The target is a CRISPR-associated protein from the Bacteroidota/Chlorobiota group.

Target sequence: MLINLSNHPATSWGAPQRAAAAPYGPIEDWPFPAIPPEWDDRQVAALAQRYARRITDRLREAGPGPHAVHVMGEQTFTCTLVRLLQQKGILCLAATSHRIVEEDPTRGRKIAYFRFVRFRKYPVCLQSS

Starting nanobody, numbered sequentially rather than by an antibody scheme: QVQLVESGGGLVQAGGSLRLSCAASGFTVDWSVAAWFRRAPGKEREFVAYIIWKDGGTEYTDSVKGRFTISRDHAKNTVSLQMNSLRPEDTAVYYCAKMAYVNGEVEEYWGQGTRVTVSA

A model of the two together, with the target as the first chain:
Amino acid sequence: MLINLSNHPATSWGAPQRAAAAPYGPIEDWPFPAIPPEWDDRQVAALAQRYARRITDRLREAGPGPHAVHVMGEQTFTCTLVRLLQQKGILCLAATSHRIVEEDPTRGRKIAYFRFVRFRKYPVCLQSS
Amino acid sequence: QVQLVESGGGLVQAGGSLRLSCAASGFTVDWSVAAWFRRAPGKEREFVAYIIWKDGGTEYTDSVKGRFTISRDHAKNTVSLQMNSLRPEDTAVYYCAKMAYVNGEVEEYWGQGTRVTVSA
């Protein structure tokens, strides 16, 4: 199972990105939580711990793997959640893309879009506490 | 060691058909996903189609929907791409790719490619 924790549901992905996700079997879209800018590190950590438990429980319910979690969103929550999931041996992925900038000669302005390249594993920390 | 070998490329007139085949050797584990990609002259490699090995689920890039069919053969450990109603813009080197779940990770394997040329 692939859990997609981002604000881009898998139906909005291009076919190349869905092809790269397909080895994990079913995709489940989880909206990325709002992380208020007023929050301190303890509030972010508490939410990340809740999400790590929910993700762990959901993957256990799904049965044997392959499993992965695609996480893309606010940096402080993402970093914390990835660390917690990796401590449980859960594979965490980010999508990578080229940002393509083209001139629109009819409008005189630039157009930007993204071309998916790969899922990249989040590096595993050598030491964790 | 895993080797992927594409075959079935060649020269064909617009409106014609070709069937590409990809065989895997040196690997006994079934594919999780098999895919075709292509690279046209002067362009980047682009996705064409994939098939999920176990359940046969497929997806195609929009420009080939209704013209190309990806299929698998479990007994031969092969994947094929039936290409119908070919157009000059389908001219490319076609690459077979395998994605397999090995030792808890997804591994990617690529063939060397087979050339398809579609004349007007």
């Amino acid at each position: 199972m692939l859990i997609n924790l981002s604000n881009h549901p898998a139906t909005s992905w291009g076919a190349p990105q869905r092809a790269a996700a397909a080895p994990y079997g079913p995709i489940e879209d989880w909206p990325f939580p709002a992380i208020p800018p007023e929050w301190d590190d303890r509030q972010v950590a508490a939410l990340a711990q809740r999400y790590a438990r929910r993700i762990t429980d959901r993957l256990r319910e799904a049965g044997p793997g392959p499993h992965a979690v695609h996480v893309m969103g606010e940096q402080t929550f993402t970093c914390t959640l990835v660390r917690l999931l990796q401590q449980k041996g859960i594979l965490c992925l980010a999508a990578t893309s080229h940002r393509i900038v083209e001139e629109d000669p009819t409008r005189g302005r630039k157009i930007a879009y993204f071309r998916f390249v790969r899922f990249r594993k989040y590096p595993v920390c050598l030491q964790s506490s | 060691q895993v080797q992927l070998v594409e075959s079935g490329g060649g020269l064909v007139q617009a409106g014609g058909s070709l069937r590409l085949s990809c065989a895997a050797s040196g690997f006994t584990v079934d594919w999780s996903v098999a895919a075709w990609f292509r690279r046209a002259p002067g362009k980047e490699r682009e996705f064409v189609a994939y098939i999920i090995w176990k359940d046969g689920g497929t997806e195609y890039t929009d420009s080939v929907k209704g013209r190309f069919t990806i299929s698998r053969d479990h007994a031969k450990n092969t994947v094929s791409l039936q290409m119908n109603s070919l157009r000059p813009e389908d001219t490319a080197v076609y690459y077979c790719a395998k994605m397999a779940y090995v030792n808890g990770e997804v591994e990617e394997y690529w063939g060397q490619g087979t050339r398809v040329t579609v004349s007007a």

All structures and effects on binding described here are computed predictions, not laboratory measurements.

The first design makes the mutation Y101L in the binder's CDR3 loop, where Tyr101 rests against target Pro66. Given Y101L, predicted binding to the target rises. Leu101 keeps the Pro66 contact, while binder Met99 gains target Ala20 and binder Tyr50 loses target Arg18. A nonpolar side chain apparently suits the proline ring without having to be aromatic. This design becomes the parent sequence, on which further mutations are made.

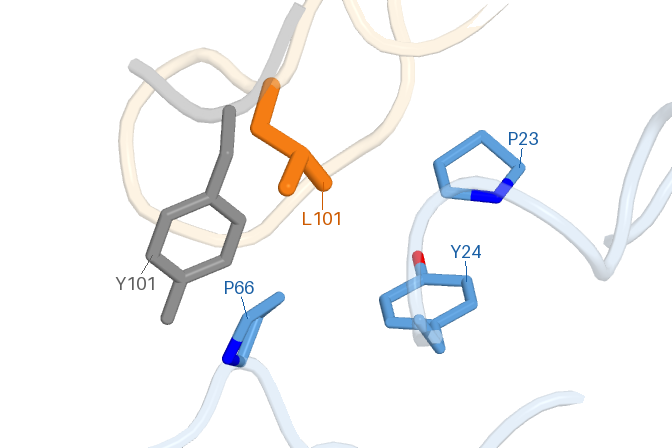
Y101L is shown beside target Pro23, Tyr24 and Pro66, with the old side chain gray, the new one orange and target residues blue. Only one of the repeated predictions is pictured each time, with dashes for its possible hydrogen bonds; the text follows the consensus of the predictions, so the two can differ.

The second design combines V33I in CDR1, Y50D in CDR2 and L101F, at positions that touch target Pro23, Ala19 and Pro66, respectively. This variant's predicted grip on the target is far looser than before. It cannot be placed reliably, so its contacts are unknown. Putting a charged aspartate against an alanine methyl group may be costly, but no single mutation can be blamed.

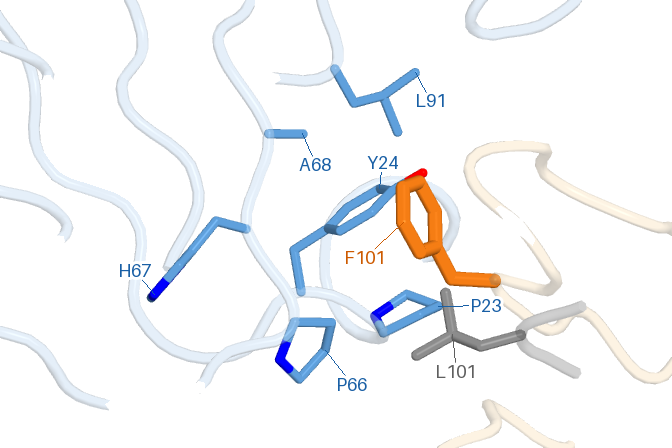
L101F is overlaid on the parent's pose near target Pro23, Tyr24 and Pro66.

The third design alters CDR3 with M99R, L101Y and E107Y. Met99 touches target Ala20 and Pro23, Leu101 touches target Pro66, and Glu107 has no steady partner. Were the binder to take on these mutations, the expected result would be a large loss of binding. No dependable complex emerges. One plausible cause is that arginine brings a charge to a nonpolar patch.

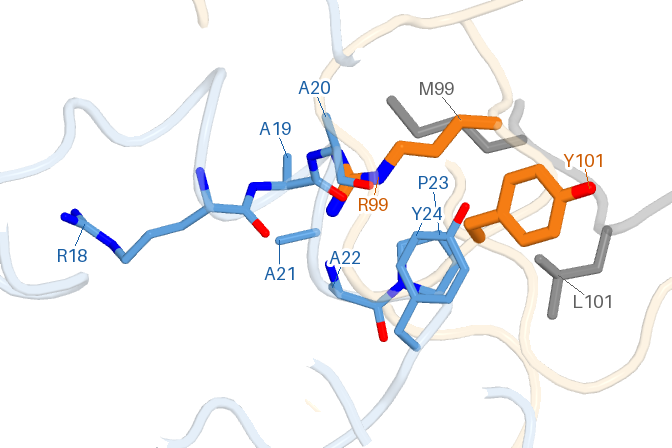
L101Y and M99R are overlaid on the parent's pose near target Ala20, Pro23 and Tyr24.

The fourth design enlarges three side chains with S32F, L101W and V106I. Ser32 in CDR1 meets target Pro23, Leu101 meets target Pro66, and Val106 in CDR3 meets target Pro23 and Tyr24. The combination is likely a setback for predicted binding. The binder's position becomes uncertain, perhaps because the added bulk is too much to accommodate at once.

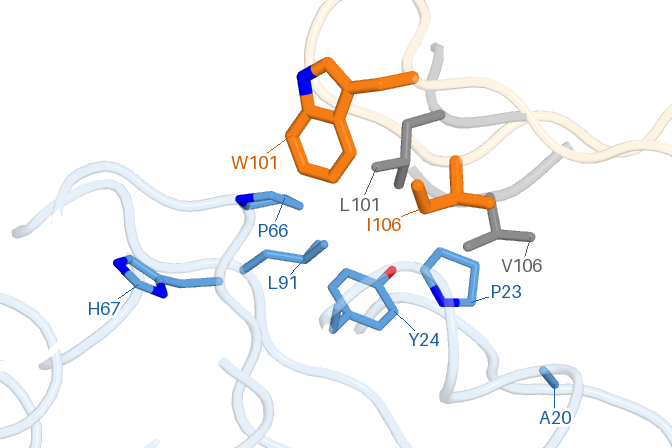
V106I and L101W appear with target Pro23, Tyr24 and Pro66.

The fifth design introduces I52Y, M99Y and L101Y. Ile52 in CDR2 only grazes target Ala22, while Met99 lies against target Ala20 and Pro23, and Leu101 against target Pro66. Put simply, the three tyrosines are predicted to make this binder stick much less tightly. At least one ring may crowd the interface, though there is no reliable structure to show which.

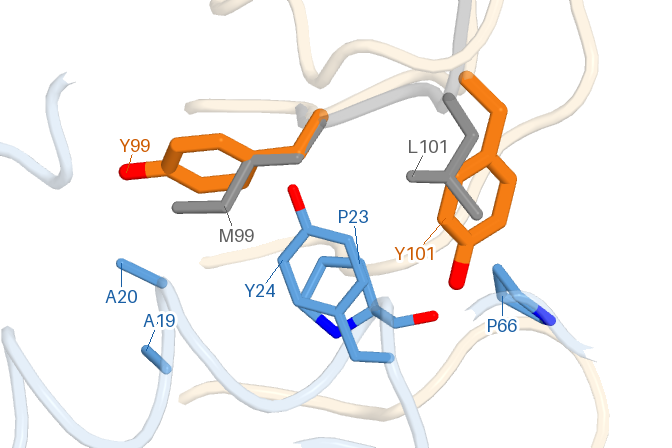
M99Y and L101Y are superimposed on the parent's pose beside target Ala20, Pro23 and Pro66.

The sixth design pairs S32Y, at a contact with target Pro23, and V106M, at a contact with target Pro23 and Tyr24. The prediction: likely on par with the parent sequence. Tyr32 spans target Pro23 and Pro66, but Met106 gives up Pro23 and merely brushes Tyr24, and binder Met99 loses target Ala20. A gain at one position may offset a loss at the other. Neither mutation is kept.

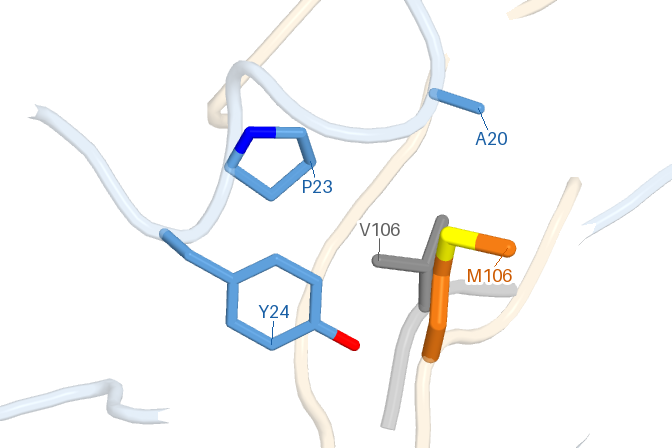
V106M is shown with target Ala20, Pro23 and Tyr24.

The seventh design carries I52R, M99R and E107Q. Ile52 lightly touches target Ala22, Met99 covers target Ala20 and Pro23, and Glu107 makes no lasting contact. With these mutations, computed binding drops sharply, and no trustworthy arrangement is found. Both designs containing Arg99 fare badly, which strengthens the suspicion that charge is unwelcome there, although neither tests it alone.

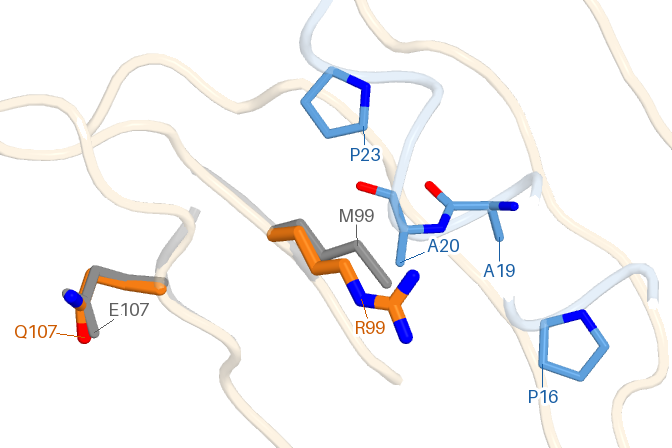
M99R and E107Q are overlaid on the parent's pose near target Ala19, Ala20 and Pro23.

The eighth design joins S32Y and M99W. Both old residues touch target Pro23, and Met99 also reaches target Ala20. The variant's modelled grip is about as tight as before. Trp99 keeps both partners, and Tyr32 adds target Pro66. Binder Val106 also gains Pro66 as Leu101 loses it, and binder Glu107 forms a salt bridge with target Lys121. Position 99 seems to have room for a large ring, but the rearranged contacts bring no clear benefit, so the parent sequence stays.

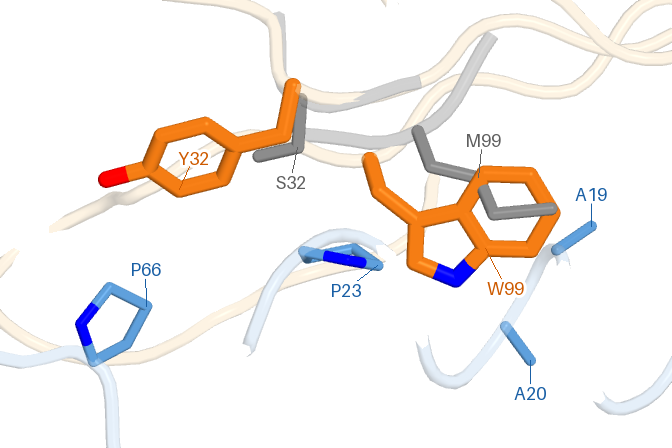
M99W and S32Y appear beside target Ala20, Pro23 and Pro66.

The ninth design makes only E59Y, in CDR2. Glu59 lies against target Ala15 and forms a salt bridge with target Arg18. Were the binder to adopt E59Y, the predicted result would be a loss of binding. The variant has no well-defined placement. Tyrosine cannot supply the negative charge that complements arginine, so the missing salt bridge is the likely explanation.

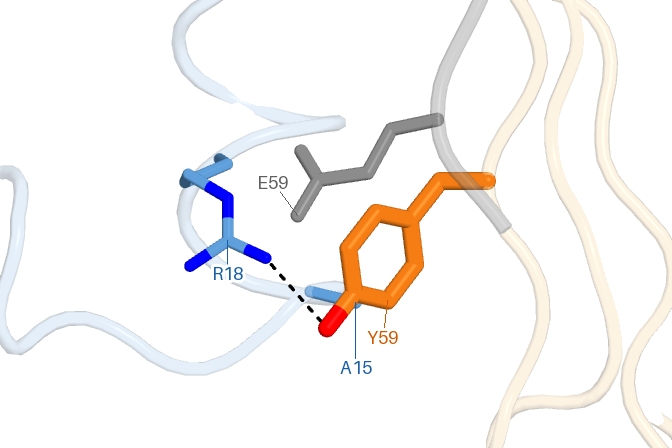
E59Y is shown with target Ala15 and Arg18.

The tenth design makes only V106R, replacing the valine that sits against target Pro23 and Tyr24. V106R is likely a major setback, with much weaker computed binding and no reliable complex. Here the effect belongs to one mutation. The proline and tyrosine rings offer a largely hydrophobic surface, which probably suits a compact nonpolar side chain far better than a long, charged one.

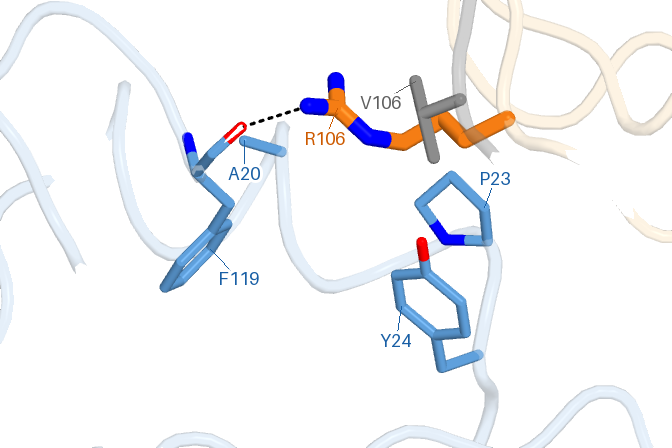
V106R appears among target Ala20, Pro23, Tyr24 and Phe119.

The eleventh design combines D55S, M99A and L101Y. Asp55 in CDR2 has no regular partner, whereas Met99 contacts target Ala20 and Pro23, and Leu101 contacts target Pro66. In short, this binder is expected to stick less tightly. Its contacts cannot be assigned with confidence. Alanine may be too short to fill the space that methionine occupies, though the other mutations could contribute.

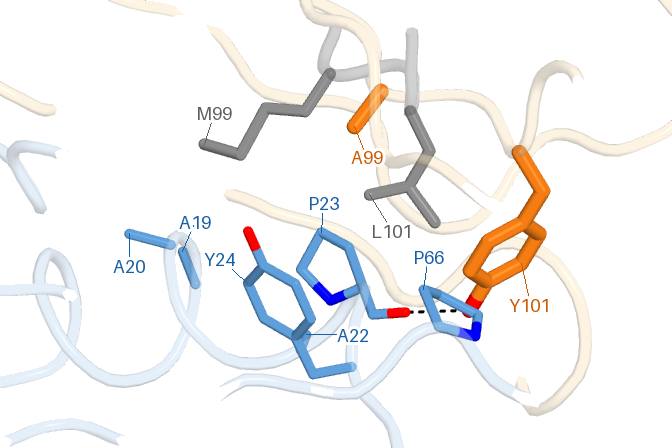
L101Y and M99A are shown near target Ala20, Pro23 and Pro66.

The twelfth design introduces S32Y, E105F and V106W. Ser32 touches target Pro23, Glu105 in CDR3 forms a salt bridge with target Lys121, and Val106 touches target Pro23 and Tyr24. The prediction: likely a far poorer binder than the parent sequence. No convincing pose results. Since Tyr32 is tolerated in two earlier designs, suspicion falls on the bulk of Trp106, the removal of the salt bridge, or both.

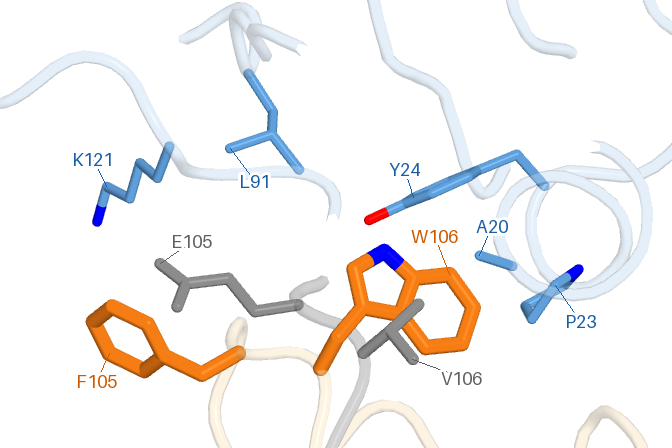
V106W and E105F are superimposed on the parent's pose near target Pro23, Tyr24 and Lys121.

The thirteenth design changes CDR3 with M99Y, L101Y and N103R. Met99 meets target Ala20 and Pro23, Leu101 meets target Pro66, and Asn103 has no steady contact. Given these mutations, predicted binding rises. Tyr99 lies against target Ala19 and Ala20, Tyr101 reaches target Tyr24 as well as Pro66, and Arg103 finds no stable partner.

The two rings may cover the target helix and nearby loop more fully together, so the preferred residue at 101 appears to depend on its neighbours. The fifth design has the same pair with I52Y in place of N103R, suggesting that Tyr52 is harmful there or that Arg103 helps indirectly here. All three mutations enter the parent sequence.

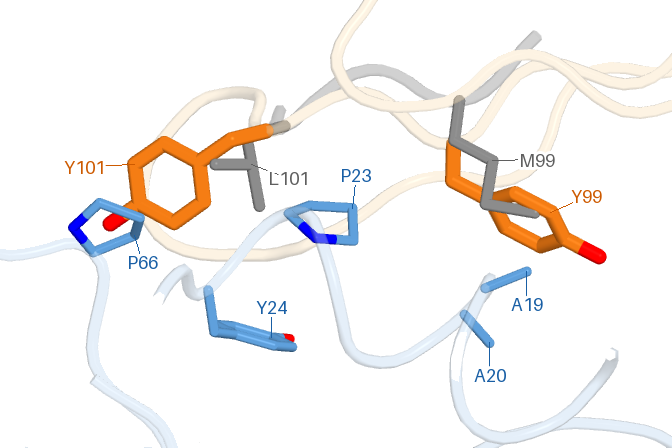
M99Y and L101Y appear with target Ala19, Ala20, Tyr24 and Pro66.

The fourteenth design applies S32L, I52R and Y101F. In the parent sequence, Ser32 touches target Pro23, Ile52 touches target Ala22, and Tyr101 touches target Tyr24 and Pro66. This variant's predicted grip is tighter than before. Leu32 now meets target Pro66, Phe101 lies over target Gly65 and Pro66, and Arg52 has no consistent contact.

Elsewhere, binder Phe47, Tyr50 and Glu59 gain close contacts with target Ala19, Ala22 and Arg18, respectively, while Tyr50 loses target Ala15 and Tyr99 loses target Ala20. Two nonpolar side chains around the Pro66 loop may account for the gain, although their effects cannot be separated from that of I52R. This design becomes the parent sequence.

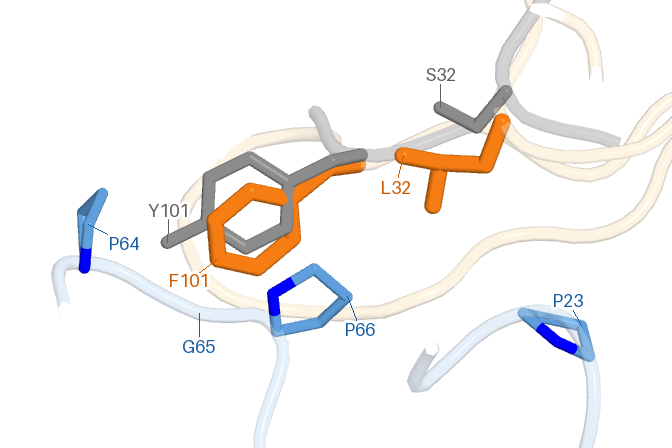
Y101F and S32L are shown near target Pro23, Gly65 and Pro66, with the old binder laid onto the new pose.

The fifteenth design makes L32P, Y50H and F101L. Leu32 contacts target Pro66, Tyr50 contacts target Ala19 and Ala22, and Phe101 contacts target Gly65 and Pro66. Were the binder to take on all three, the computed result would be a large loss of binding. The binder shifts on the target, leaving Pro32 on target Pro23, His50 on target Ala19 alone, and Leu101 on target Pro23 and Pro66. Binder Phe47, Tyr99 and Val106 lose target Ala19, Pro23 and Pro66, respectively. The smaller side chains probably support the interface less well, and proline may also distort CDR1.

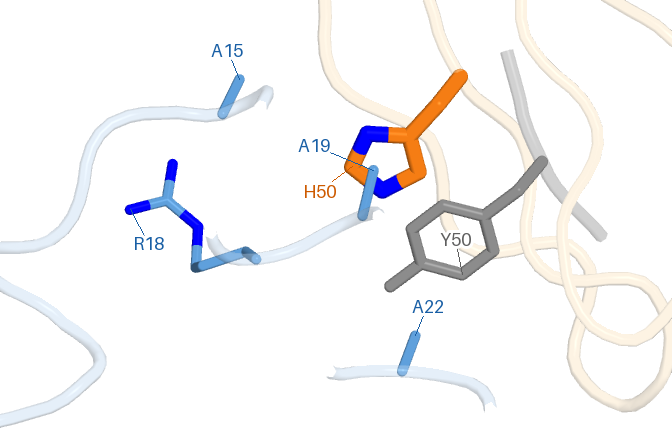
Y50H appears beside target Ala15, Arg18, Ala19 and Ala22.

The sixteenth design pairs R103N with V106I. Arg103 has no steady partner, while Val106 touches target Pro23, Tyr24 and Pro66. The pair is likely an improvement in predicted binding. Ile106 keeps all three partners, Asn103 acquires none, and the salt bridge from binder Glu105 to target Lys121 disappears. These contacts do not explain the gain by themselves. Isoleucine's extra carbon may fill the hydrophobic site more snugly, which would point to the accompanying mutations in the fourth design's loss, but R103N could also matter. Both mutations are carried forward.

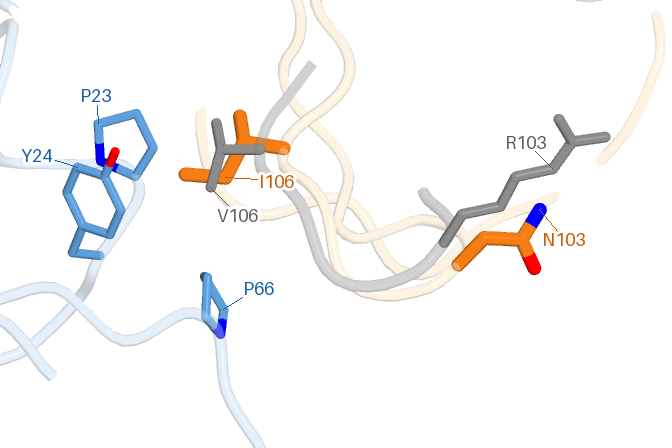
V106I and R103N are shown with target Pro23, Tyr24 and Pro66.

The seventeenth design makes G57S in CDR2, where Gly57 has no lasting contact with the target. Put simply, the binder is predicted to stick about as well as before. Ser57 also stays clear of the target, which probably explains the neutral result, even though binder Arg52 now reaches target Ala22 and Gly25. The mutation is not kept.

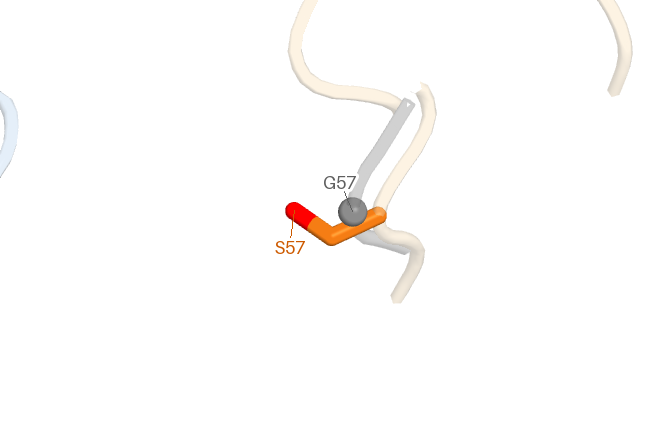
G57S is shown with no target residue near enough to be drawn.

The sixteenth design is the best overall, differing from the start by S32L, I52R, M99Y, Y101F and V106I. Its predicted binding is far better than that of the starting nanobody, and its interface is modelled with moderate confidence.

Final sequence: QVQLVESGGGLVQAGGSLRLSCAASGFTVDWLVAAWFRRAPGKEREFVAYIRWKDGGTEYTDSVKGRFTISRDHAKNTVSLQMNSLRPEDTAVYYCAKYAFVNGEIEEYWGQGTRVTVSA

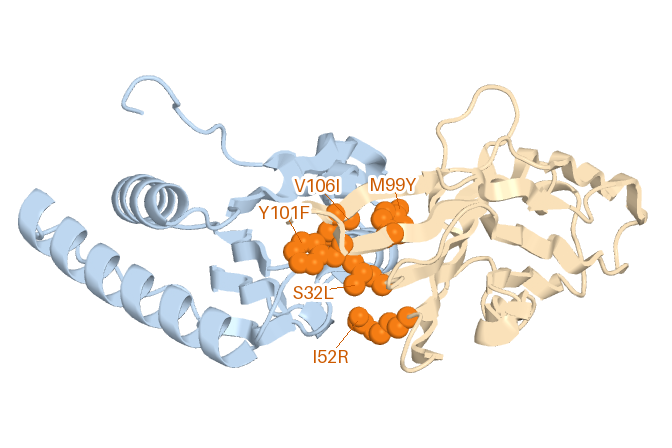
The final complex shows the target in pale blue and the binder in pale orange, with side chains that differ from the start as orange spheres.

Against this target, the predictions favor a mostly nonpolar binder surface covering the helix from Ala15 to Tyr24 and the loop at Gly65 and Pro66. Binder Leu32, Val33, Tyr99, Phe101 and Ile106 gather around target Pro23 and Pro66. Position 106 appears best served by a medium-sized branched side chain, and position 99 by a large uncharged one. Positions 32 and 101 accept several residues depending on their neighbours, with leucine and phenylalanine in the best combination. Along the helix, the binder's aromatic Phe47 and Tyr50 cover the target's alanines, and its acidic Glu59 pairs with target Arg18.

The predictions argue most directly against arginine at 106 and against trading Glu59 for tyrosine. Less certainly, because the evidence comes from combined mutations, they disfavor arginine or alanine at 99, smaller polar residues at 50, proline at 32, tyrosine at 52 and tryptophan at 106.